Side-chain swaps in a minibinder against a Streptomyces DksA/TraR zinc finger protein

The target is a zinc finger DksA/TraR C4-type domain-containing protein from Streptomyces.

Target sequence: MGFPARVGHGEGMSFESSDTATSSDVAPPVAAARLTAHEARQRLEHERGSRLTQLRALDEAGPETDEHLKAAQREALERVLGEIDAAFGRVQDGSYGTCMSCAKPIPAERLEILPYVRFCVACQRRAG

Starting binder: MIARLKRQLLAKYKETIPLLAIHHKAGEMLYILPGGGDWRKTKREYRRAGRKINKVLAQMEELKAQLAVAEAQ

Co-folded model of the target and the binder:
Amino acid sequence: MGFPARVGHGEGMSFESSDTATSSDVAPPVAAARLTAHEARQRLEHERGSRLTQLRALDEAGPETDEHLKAAQREALERVLGEIDAAFGRVQDGSYGTCMSCAKPIPAERLEILPYVRFCVACQRRAG
Amino acid sequence: MIARLKRQLLAKYKETIPLLAIHHKAGEMLYILPGGGDWRKTKREYRRAGRKINKVLAQMEELKAQLAVAEAQ
């Protein structure tokens, strides 16, 4: 579950490693959690601005457009804006990028295109 | 000229309606599609629709600016 912060004995086992091929050059940029938070905020700001602009344009459309269709599109935009607001909260509290149901990391490629998602694909499909 | 600009602006609003529907549906599908070809195809559709929306919105902003100038004269 957690990682104990009190580690002081890792140095003595470096030569007993069983995987020498991946030891030095495969350090993942996991510290990019700080970088991911900054990038996440930028993407969320971009998405929010785009959706607000789309919402404004929809509101300025005249009555010649199907009012039921406009209402459905407005509702969809407002729903996404709500998800974006919630995602800003997760960036703020440090939980961004992990599935809120199973706690596994959400693939970066998905967050790149949908920065406001709360769940991994498996959990999203179960919730429906 | 004012009437023409207003008709053009209305036509641009009408162009955004189907694009918004495509973009939203693709976004919902991206949320539940596993990786692979279907996901990549849907991502391309999502991005393409988004770019088209942005282009139409920029055209609408230009028309609004022209209309404001015309109405001030």
């Amino acid at each position: 579950m957690g990682f104990p912060a009190r580690v002081g004995h890792g140095e003595g086992m470096s030569f007993e490693s069983s995987d020498t091929a991946t030891s030095s050059d495969v350090a993942p940029p996991v510290a990019a959690a700080r970088l991911t938070a900054h990038e996440a905020r930028q993407r969320l700001e971009h998405e929010r601005g785009s959706r607000l602009t789309q919402l404004r344009a929809l509101d300025e459309a005249g009555p010649e457009t199907d009012e039921h269709l406009k209402a459905a599109q407005r509702e969809a935009l407002e729903r996404v804006l709500g998800e974006i607001d919630a995602a800003f909260g997760r960036v703020q509290d440090g939980s961004y990028g992990t599935c809120m149901s199973c706690a596994k990391p959400i693939p970066a490629e998905r967050l790149e295109i949908l920065p406001y998602v709360r769940f991994c694909v498996a959990c999203q499909r179960r919730a429906g | 000229m004012i009437a023409r600009l207003k008709r053009q602006l209305l036509a641009k609003y009408k162009e955004t309606i189907p694009l918004l529907a495509i973009h939203h549906k693709a976004g919902e599908m991206l949320y539940i599609l596993p990786g692979g070809g279907d996901w990549r195809k849907t991502k391309r559709e999502y991005r393409r629709a988004g770019r088209k929306i942005n282009k139409v919105l920029a055209q609408m902003e230009e028309l609004k600016a022209q209309l404001a100038v015309a109405e001030a004269q």

All structures and binding effects described here are computed predictions; none was measured at the bench.

1. Lys43His/Leu57Ile, both in the binder's second helix, ranks far worse than the starting design. Lys43 forms a salt bridge with target Glu109 and leans on target Ile113, whereas the shorter, mostly neutral histidine keeps only the Ile113 contact. Ile57 sits more snugly against target Thr53 and Gln54 than leucine does. The lost charge pair is a plausible cause, though the effects of the two swaps cannot be separated.

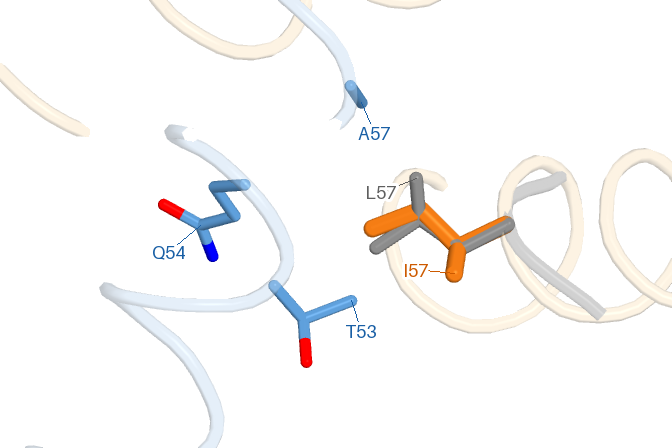
Leu57Ile beside target Thr53, Gln54 and Ala57, with the old side chain in gray, the new one in orange and target residues in blue. In every panel, a dashed line is a polar contact in that particular model; the text counts only contacts that most of the models share.

2. Ile17Phe/His24Lys, in the first helix, leaves predicted binding essentially unchanged, so the starting design remains the current lead. Phenylalanine keeps isoleucine's contacts with target Leu69 and Gln73 and adds Leu58 and Lys70, but the backbone hydrogen bond to Gln73 goes. Lys24 meets target Ala76 as histidine does. Binder Lys43 also loses its salt bridge here, so losing that bridge need not sink a design.

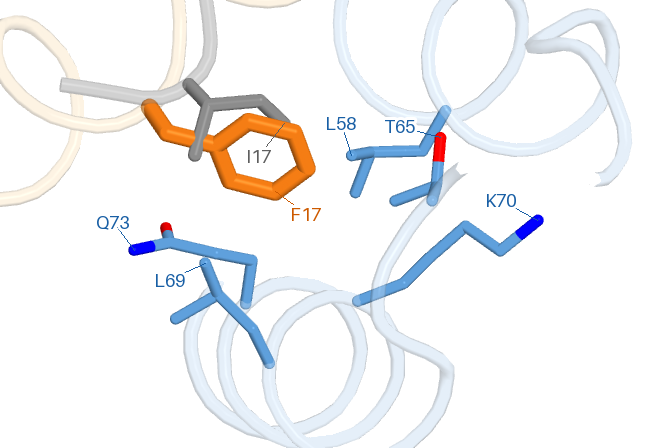
Ile17Phe among target Leu58, Thr65, Leu69, Lys70 and Gln73.

3. His23Asp/Trp39Arg is predicted to diminish binding sharply, and the mutant cannot be placed reliably on the target. In the current lead, His23 on the first helix grazes target Arg51, while Trp39 on the second lies against target Glu109 and Arg110. An arginine next to Arg110 might be repelled, but without a dependable structure that is conjecture.

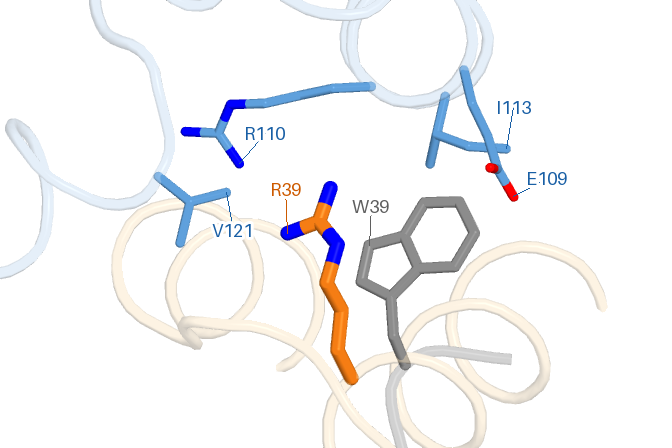
Trp39Arg with target Glu109, Arg110, Ile113 and Val121.

4. His23Arg/Lys64Ile scores far below the current lead. Arg23 brings a positive charge close to target Arg51. Late in the second helix, Ile64 gives up lysine's salt bridge to target Glu60 and only brushes Arg56 and Ala57. The binder shifts, and its Tyr13 and His24 leave target Ala61 and Ala76, respectively. Both swaps look electrostatically unfavorable, and either could account for the drop.

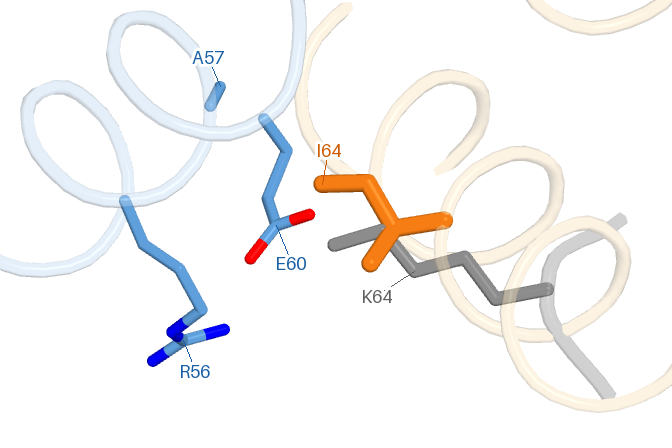
Lys64Ile near target Arg56, Ala57 and Glu60.

5. With Ala21Tyr/His23Gln, both in the first helix, predicted binding is reduced. Ala21 lightly touches target Gln73, yet the much larger tyrosine finds no lasting partner. Gln23 stays at the fringe of target Arg51 and Gln54. Neither swap builds a firm interaction, but such small contact changes do not explain the loss.

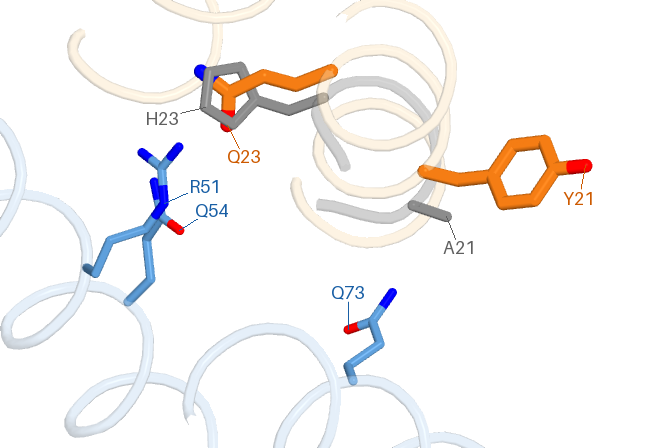
His23Gln and Ala21Tyr with target Arg51, Gln54 and Gln73.

6. Ile32Val/Trp39Tyr is predicted to boost binding and becomes the current lead. At the end of the first helix, Val32 keeps isoleucine's contact and backbone hydrogen bond with target Arg125 and also meets Gln124. Tyr39 only skims target Glu109 and Ile113, giving up tryptophan's contact with Arg110. Binder Tyr31 now rests on target Leu114 and Tyr116, though it loses a hydrogen bond to the Arg118 backbone. The smaller side chains may let this end of the binder settle better, but neither can be credited alone.

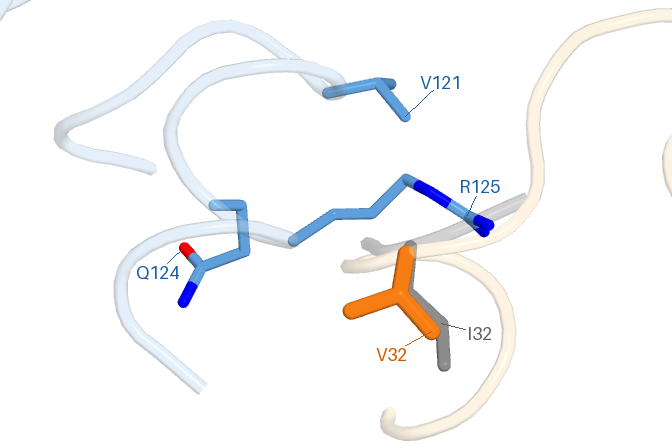
Ile32Val beside target Val121, Gln124 and Arg125.

7. Leu30Phe/Lys64Arg ranks far worse than the new lead. Near the end of the first helix, Phe30 retains the backbone hydrogen bond to target Arg110 and adds packing against Arg110, Ile113 and Leu114. Arg64 still pairs with target Glu60 but also approaches target Arg56. Repulsion there, or strain from fitting in the ring, may outweigh the added contacts.

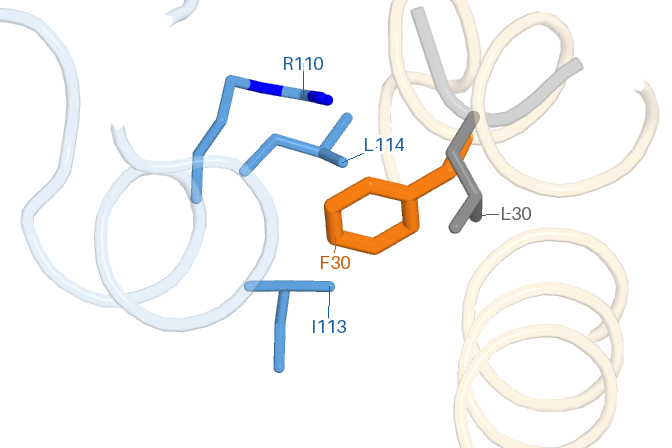
Leu30Phe against target Arg110, Ile113 and Leu114.

8. Leu33Asn/Arg48Lys scores about level with the current lead and is not kept. In the loop between the binder's helices, position 33 trades a glancing contact with target Val121 for one with Arg125. Position 48, in the second helix, has no stable partner with either side chain. Binder Val32 loses its hold on target Arg125, while binder Pro34 gains target Arg110, Val121 and Gln124, perhaps in compensation.

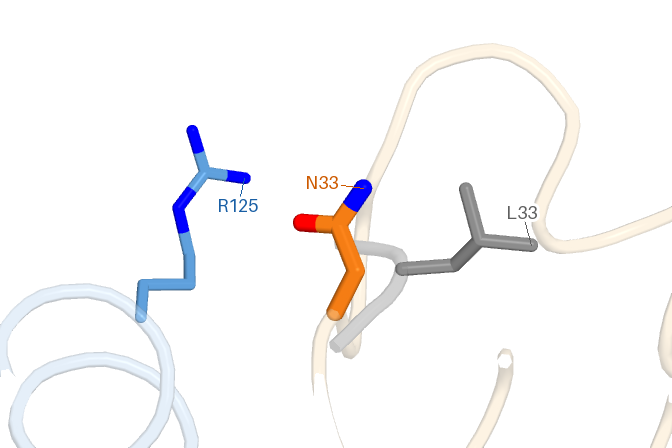
Leu33Asn next to target Arg125.

9. Predicted binding is reduced for Tyr39Trp/Asn54Leu, both in the second helix. The restored tryptophan presses against target Arg110 and Ile113, making fuller contact than tyrosine, while position 54 stays at the edge of target Ser50. This partial reversal suggests that tyrosine suits position 39 better, although placing a greasy leucine by a polar serine may carry its own cost.

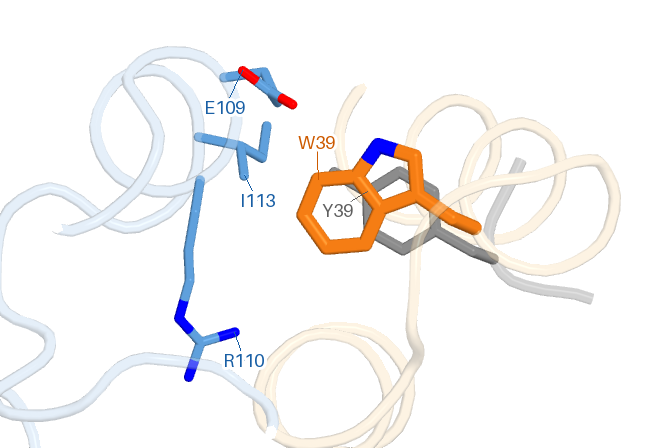
Tyr39Trp with target Glu109, Arg110 and Ile113.

10. Tyr31Trp/Arg47Asn scores below the current lead. Near the end of the first helix, tryptophan covers the same target residues as tyrosine (Leu114, Tyr116, Val117 and Gln124) but lacks the backbone hydrogen bond to Arg110. In the second helix, the short Asn47 hardly reaches target Ile113, which arginine lies against. The bigger ring finds no new partner, and either lost interaction could matter.

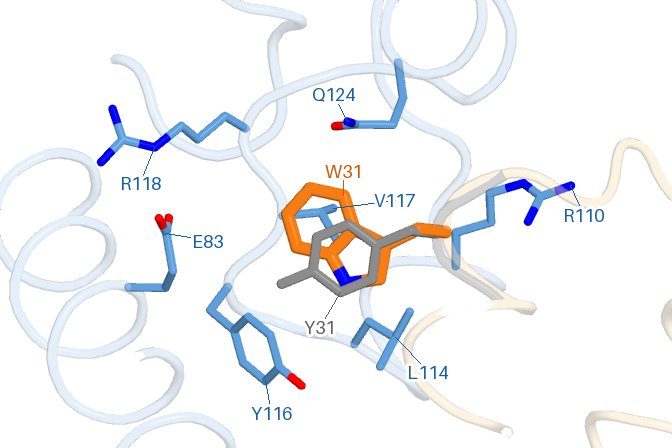
Tyr31Trp among target Glu83, Arg110, Leu114, Tyr116, Val117 and Gln124.

11. Leu33Ser/Glu61Asp is predicted to diminish binding. Serine in the loop loses leucine's slight touch on target Val121, and position 61 in the second helix has no steady contact before or after. Binder Val32 again lets go of target Arg125. That also happens without penalty in mutant 8, so it is an incomplete explanation, though here binder Pro34 picks up only target Val121 in return.

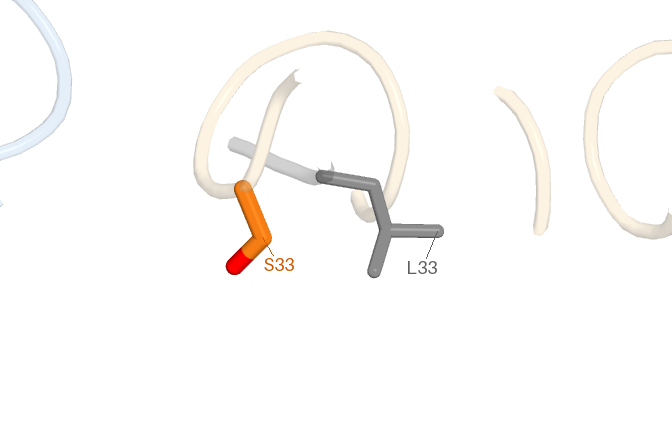
Leu33Ser, with no target residue near enough to be drawn.

12. With Leu33Tyr/Lys64Met, predicted binding is greatly reduced. Tyr33 finds nothing to hold. Met64 lies along target Thr53, Arg56, Ala57 and Glu60 but has no charge to pair with the glutamate. As in mutant 4, the binder shifts, this time pulling its Leu20 away from target Gln73. The parallel suggests that the Lys64 salt bridge helps hold the binder in register.

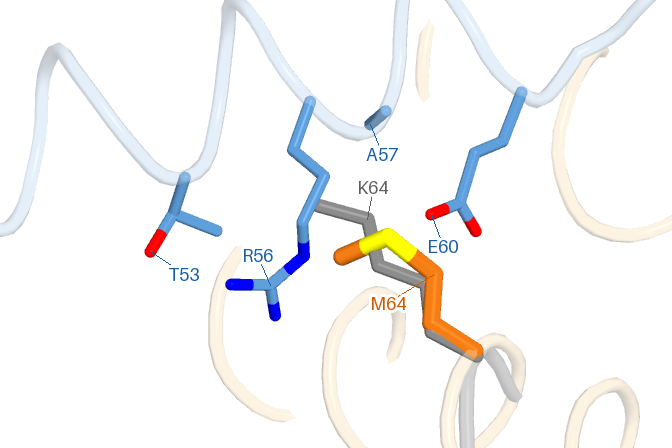
Lys64Met with target Thr53, Arg56, Ala57 and Glu60, the old binder superimposed on the new pose.

13. Tyr39Asp/Ile53Thr, both in the second helix, ranks far worse than the current lead. Asp39 makes no stable contact, and an acid is probably unwelcome near target Glu109. The smaller, more polar Thr53 keeps little of isoleucine's contact with target Gln54. Backbone hydrogen bonds from binder Tyr31 to target Arg110 and from binder Val32 to target Arg125 also disappear, so the disturbance spreads beyond the swapped sites.

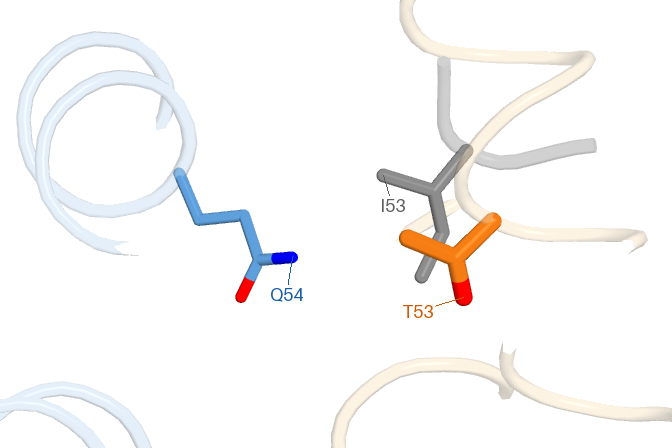
Ile53Thr beside target Gln54.

14. Predicted binding is improved by Arg4Met/Tyr31Lys, and this mutant becomes the current lead. Lys31 gives up the ring's contacts with target Leu114, Tyr116 and Val117 and forms a salt bridge with Glu83, while keeping the Gln124 contact and the backbone hydrogen bond to Arg110. The gain comes even though binder Glu28 now sits near that same target glutamate. Position 4, early in the first helix, has no steady contact either way, so the new charge pair is the likelier cause, though it is not tested alone.

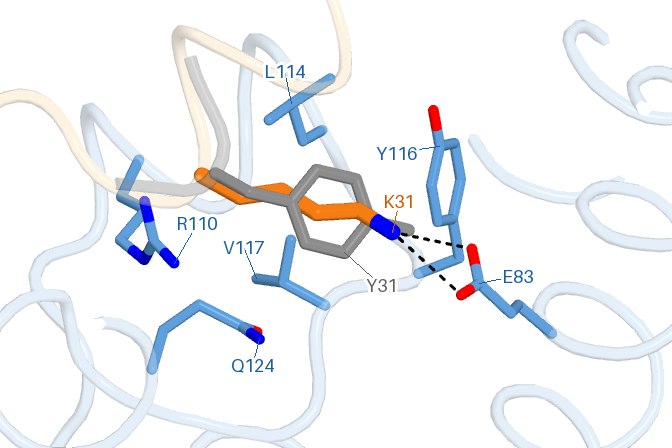
Tyr31Lys among target Glu83, Arg110, Leu114, Tyr116, Val117 and Gln124.

15. Lys43Phe/Met60Phe, both in the second helix, scores far below the new lead. Phe43 still touches target Ile113 but cannot pair with Glu109, and binder Tyr46 slips off target Leu114. Phe60 makes firmer contact with target Ala57 than methionine does. Together with mutant 1, this suggests that covering Ile113 is no substitute for having lysine at position 43.

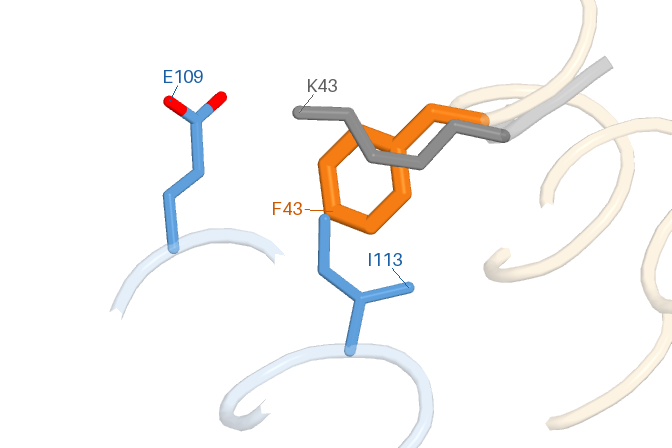
Lys43Phe beside target Glu109 and Ile113.

16. His23Phe/Leu57Ala ranks worse than the current lead. Phe23 rests against target Arg51, ordinarily a reasonable partner for an aromatic ring. Ala57 retains only a faint contact with target Thr53, whereas leucine also reaches Gln54 and Ala57. Binder Leu10 leaves target Glu64, and binder Ala21 loses its backbone hydrogen bond to target Gln73. Trimming Leu57 may loosen the fit by more than the ring can repay.

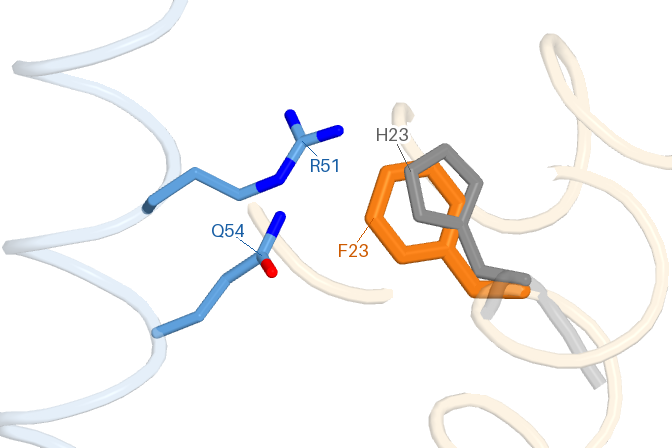
His23Phe near target Arg51 and Gln54.

17. Gly27Lys/Leu30Gln, in the first helix, is predicted to diminish binding severely, and no trustworthy bound arrangement emerges. In the current lead, Gly27 just meets target Leu114, and the Leu30 backbone hydrogen-bonds to target Arg110. There may be no room for a long, charged side chain at position 27, or the polar glutamine may unsettle the helix end, but there are no reliable new contacts to check.

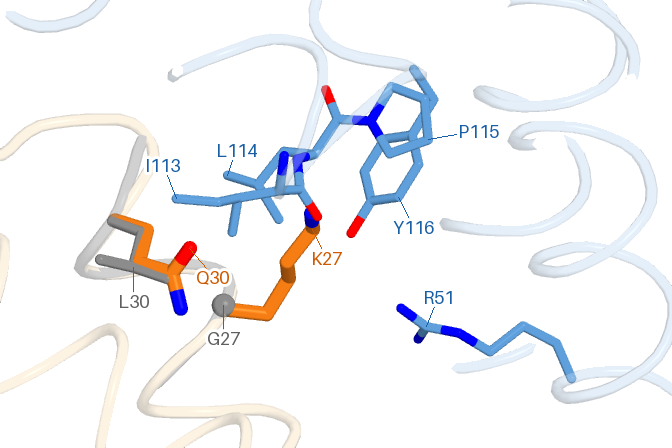
Gly27Lys and Leu30Gln superimposed on the earlier design's pose, with target Arg51, Ile113, Leu114, Pro115 and Tyr116.

18. For Lys31Arg/Leu57Met, predicted binding is about the same, and the current lead stays. Arginine reproduces lysine's salt bridge to target Glu83, its backbone hydrogen bond to Arg110 and its contact with Gln124. Met57 fits more closely against target Thr53, Gln54 and Ala57, with no evident benefit. Position 31 appears to accept either long, positive side chain.

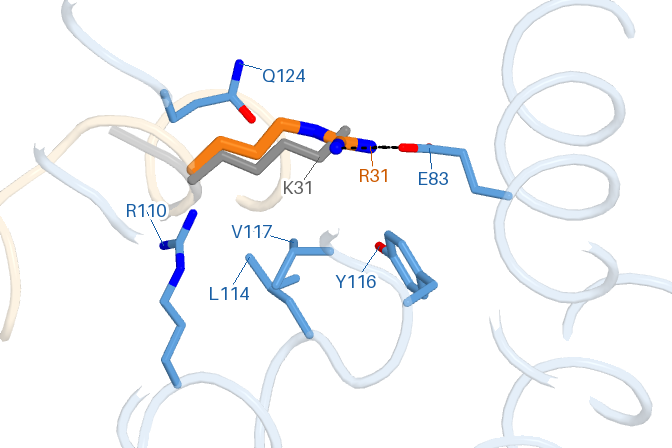
Lys31Arg among target Glu83, Arg110, Leu114, Tyr116, Val117 and Gln124.

19. Val32Leu/Leu33Lys, where the first helix runs into the loop, ranks far worse than the current lead. Leu32 keeps valine's contacts with target Gln124 and Arg125, Lys33 lies against target Val121, and both make backbone hydrogen bonds to Arg125. These contacts look favorable and do not account for the drop. Extra bulk at position 32, or a positive charge near the target's arginines, might be responsible.

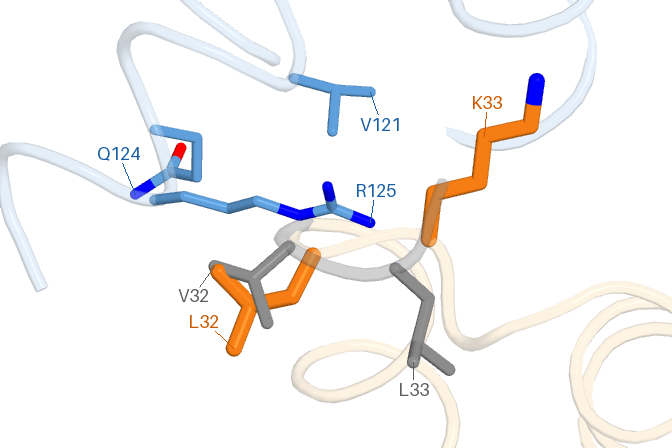
Val32Leu and Leu33Lys with target Val121, Gln124 and Arg125.

The best design overall is mutant 14, which carries Arg4Met/Tyr31Lys/Ile32Val/Trp39Tyr. It ranks far better than the starting binder, and its interface is predicted with confidence.

Final binder: MIAMLKRQLLAKYKETIPLLAIHHKAGEMLKVLPGGGDYRKTKREYRRAGRKINKVLAQMEELKAQLAVAEAQ

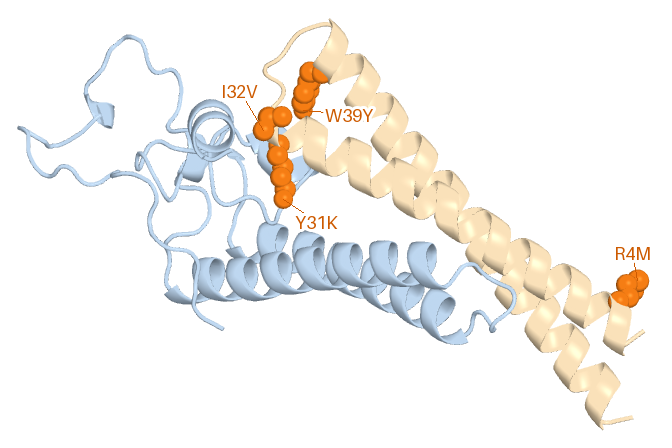
The whole final complex, with the target in pale blue, the binder in pale orange and the side chains that differ from the start as orange spheres.

Against this target, the predictions favor positive side chains facing three glutamates: lysine or arginine at binder position 31 for target Glu83, Lys43 for target Glu109, and Lys64 for target Glu60. Every mutant that replaces Lys43 or Lys64 ranks far worse, even with arginine at 64, although each also carries a second swap.

Hydrophobic and aromatic side chains supply much of the remaining modelled interface. Binder Leu10, Tyr13, Ile17, Leu20, His24 and Ile53 cover the target from Gln54 to Ala76, while binder Tyr46 lies over target Ile113 and Leu114 and hydrogen-bonds to Arg51. Around the binder's loop, the predictions favor moderate size, with Val32 against target Gln124 and Arg125, Tyr39 hydrogen-bonded to target Glu109, and the backbone at positions 30 and 31 within reach of target Arg110.

On the evidence of these paired swaps, the predictions argue against a charge at position 39, smaller side chains at 53 and 57, and replacing His23, Gly27 or Leu30. They also give no reason to add bulk just to gain contacts, since several mutants that touch more of the target rank no better, or far worse.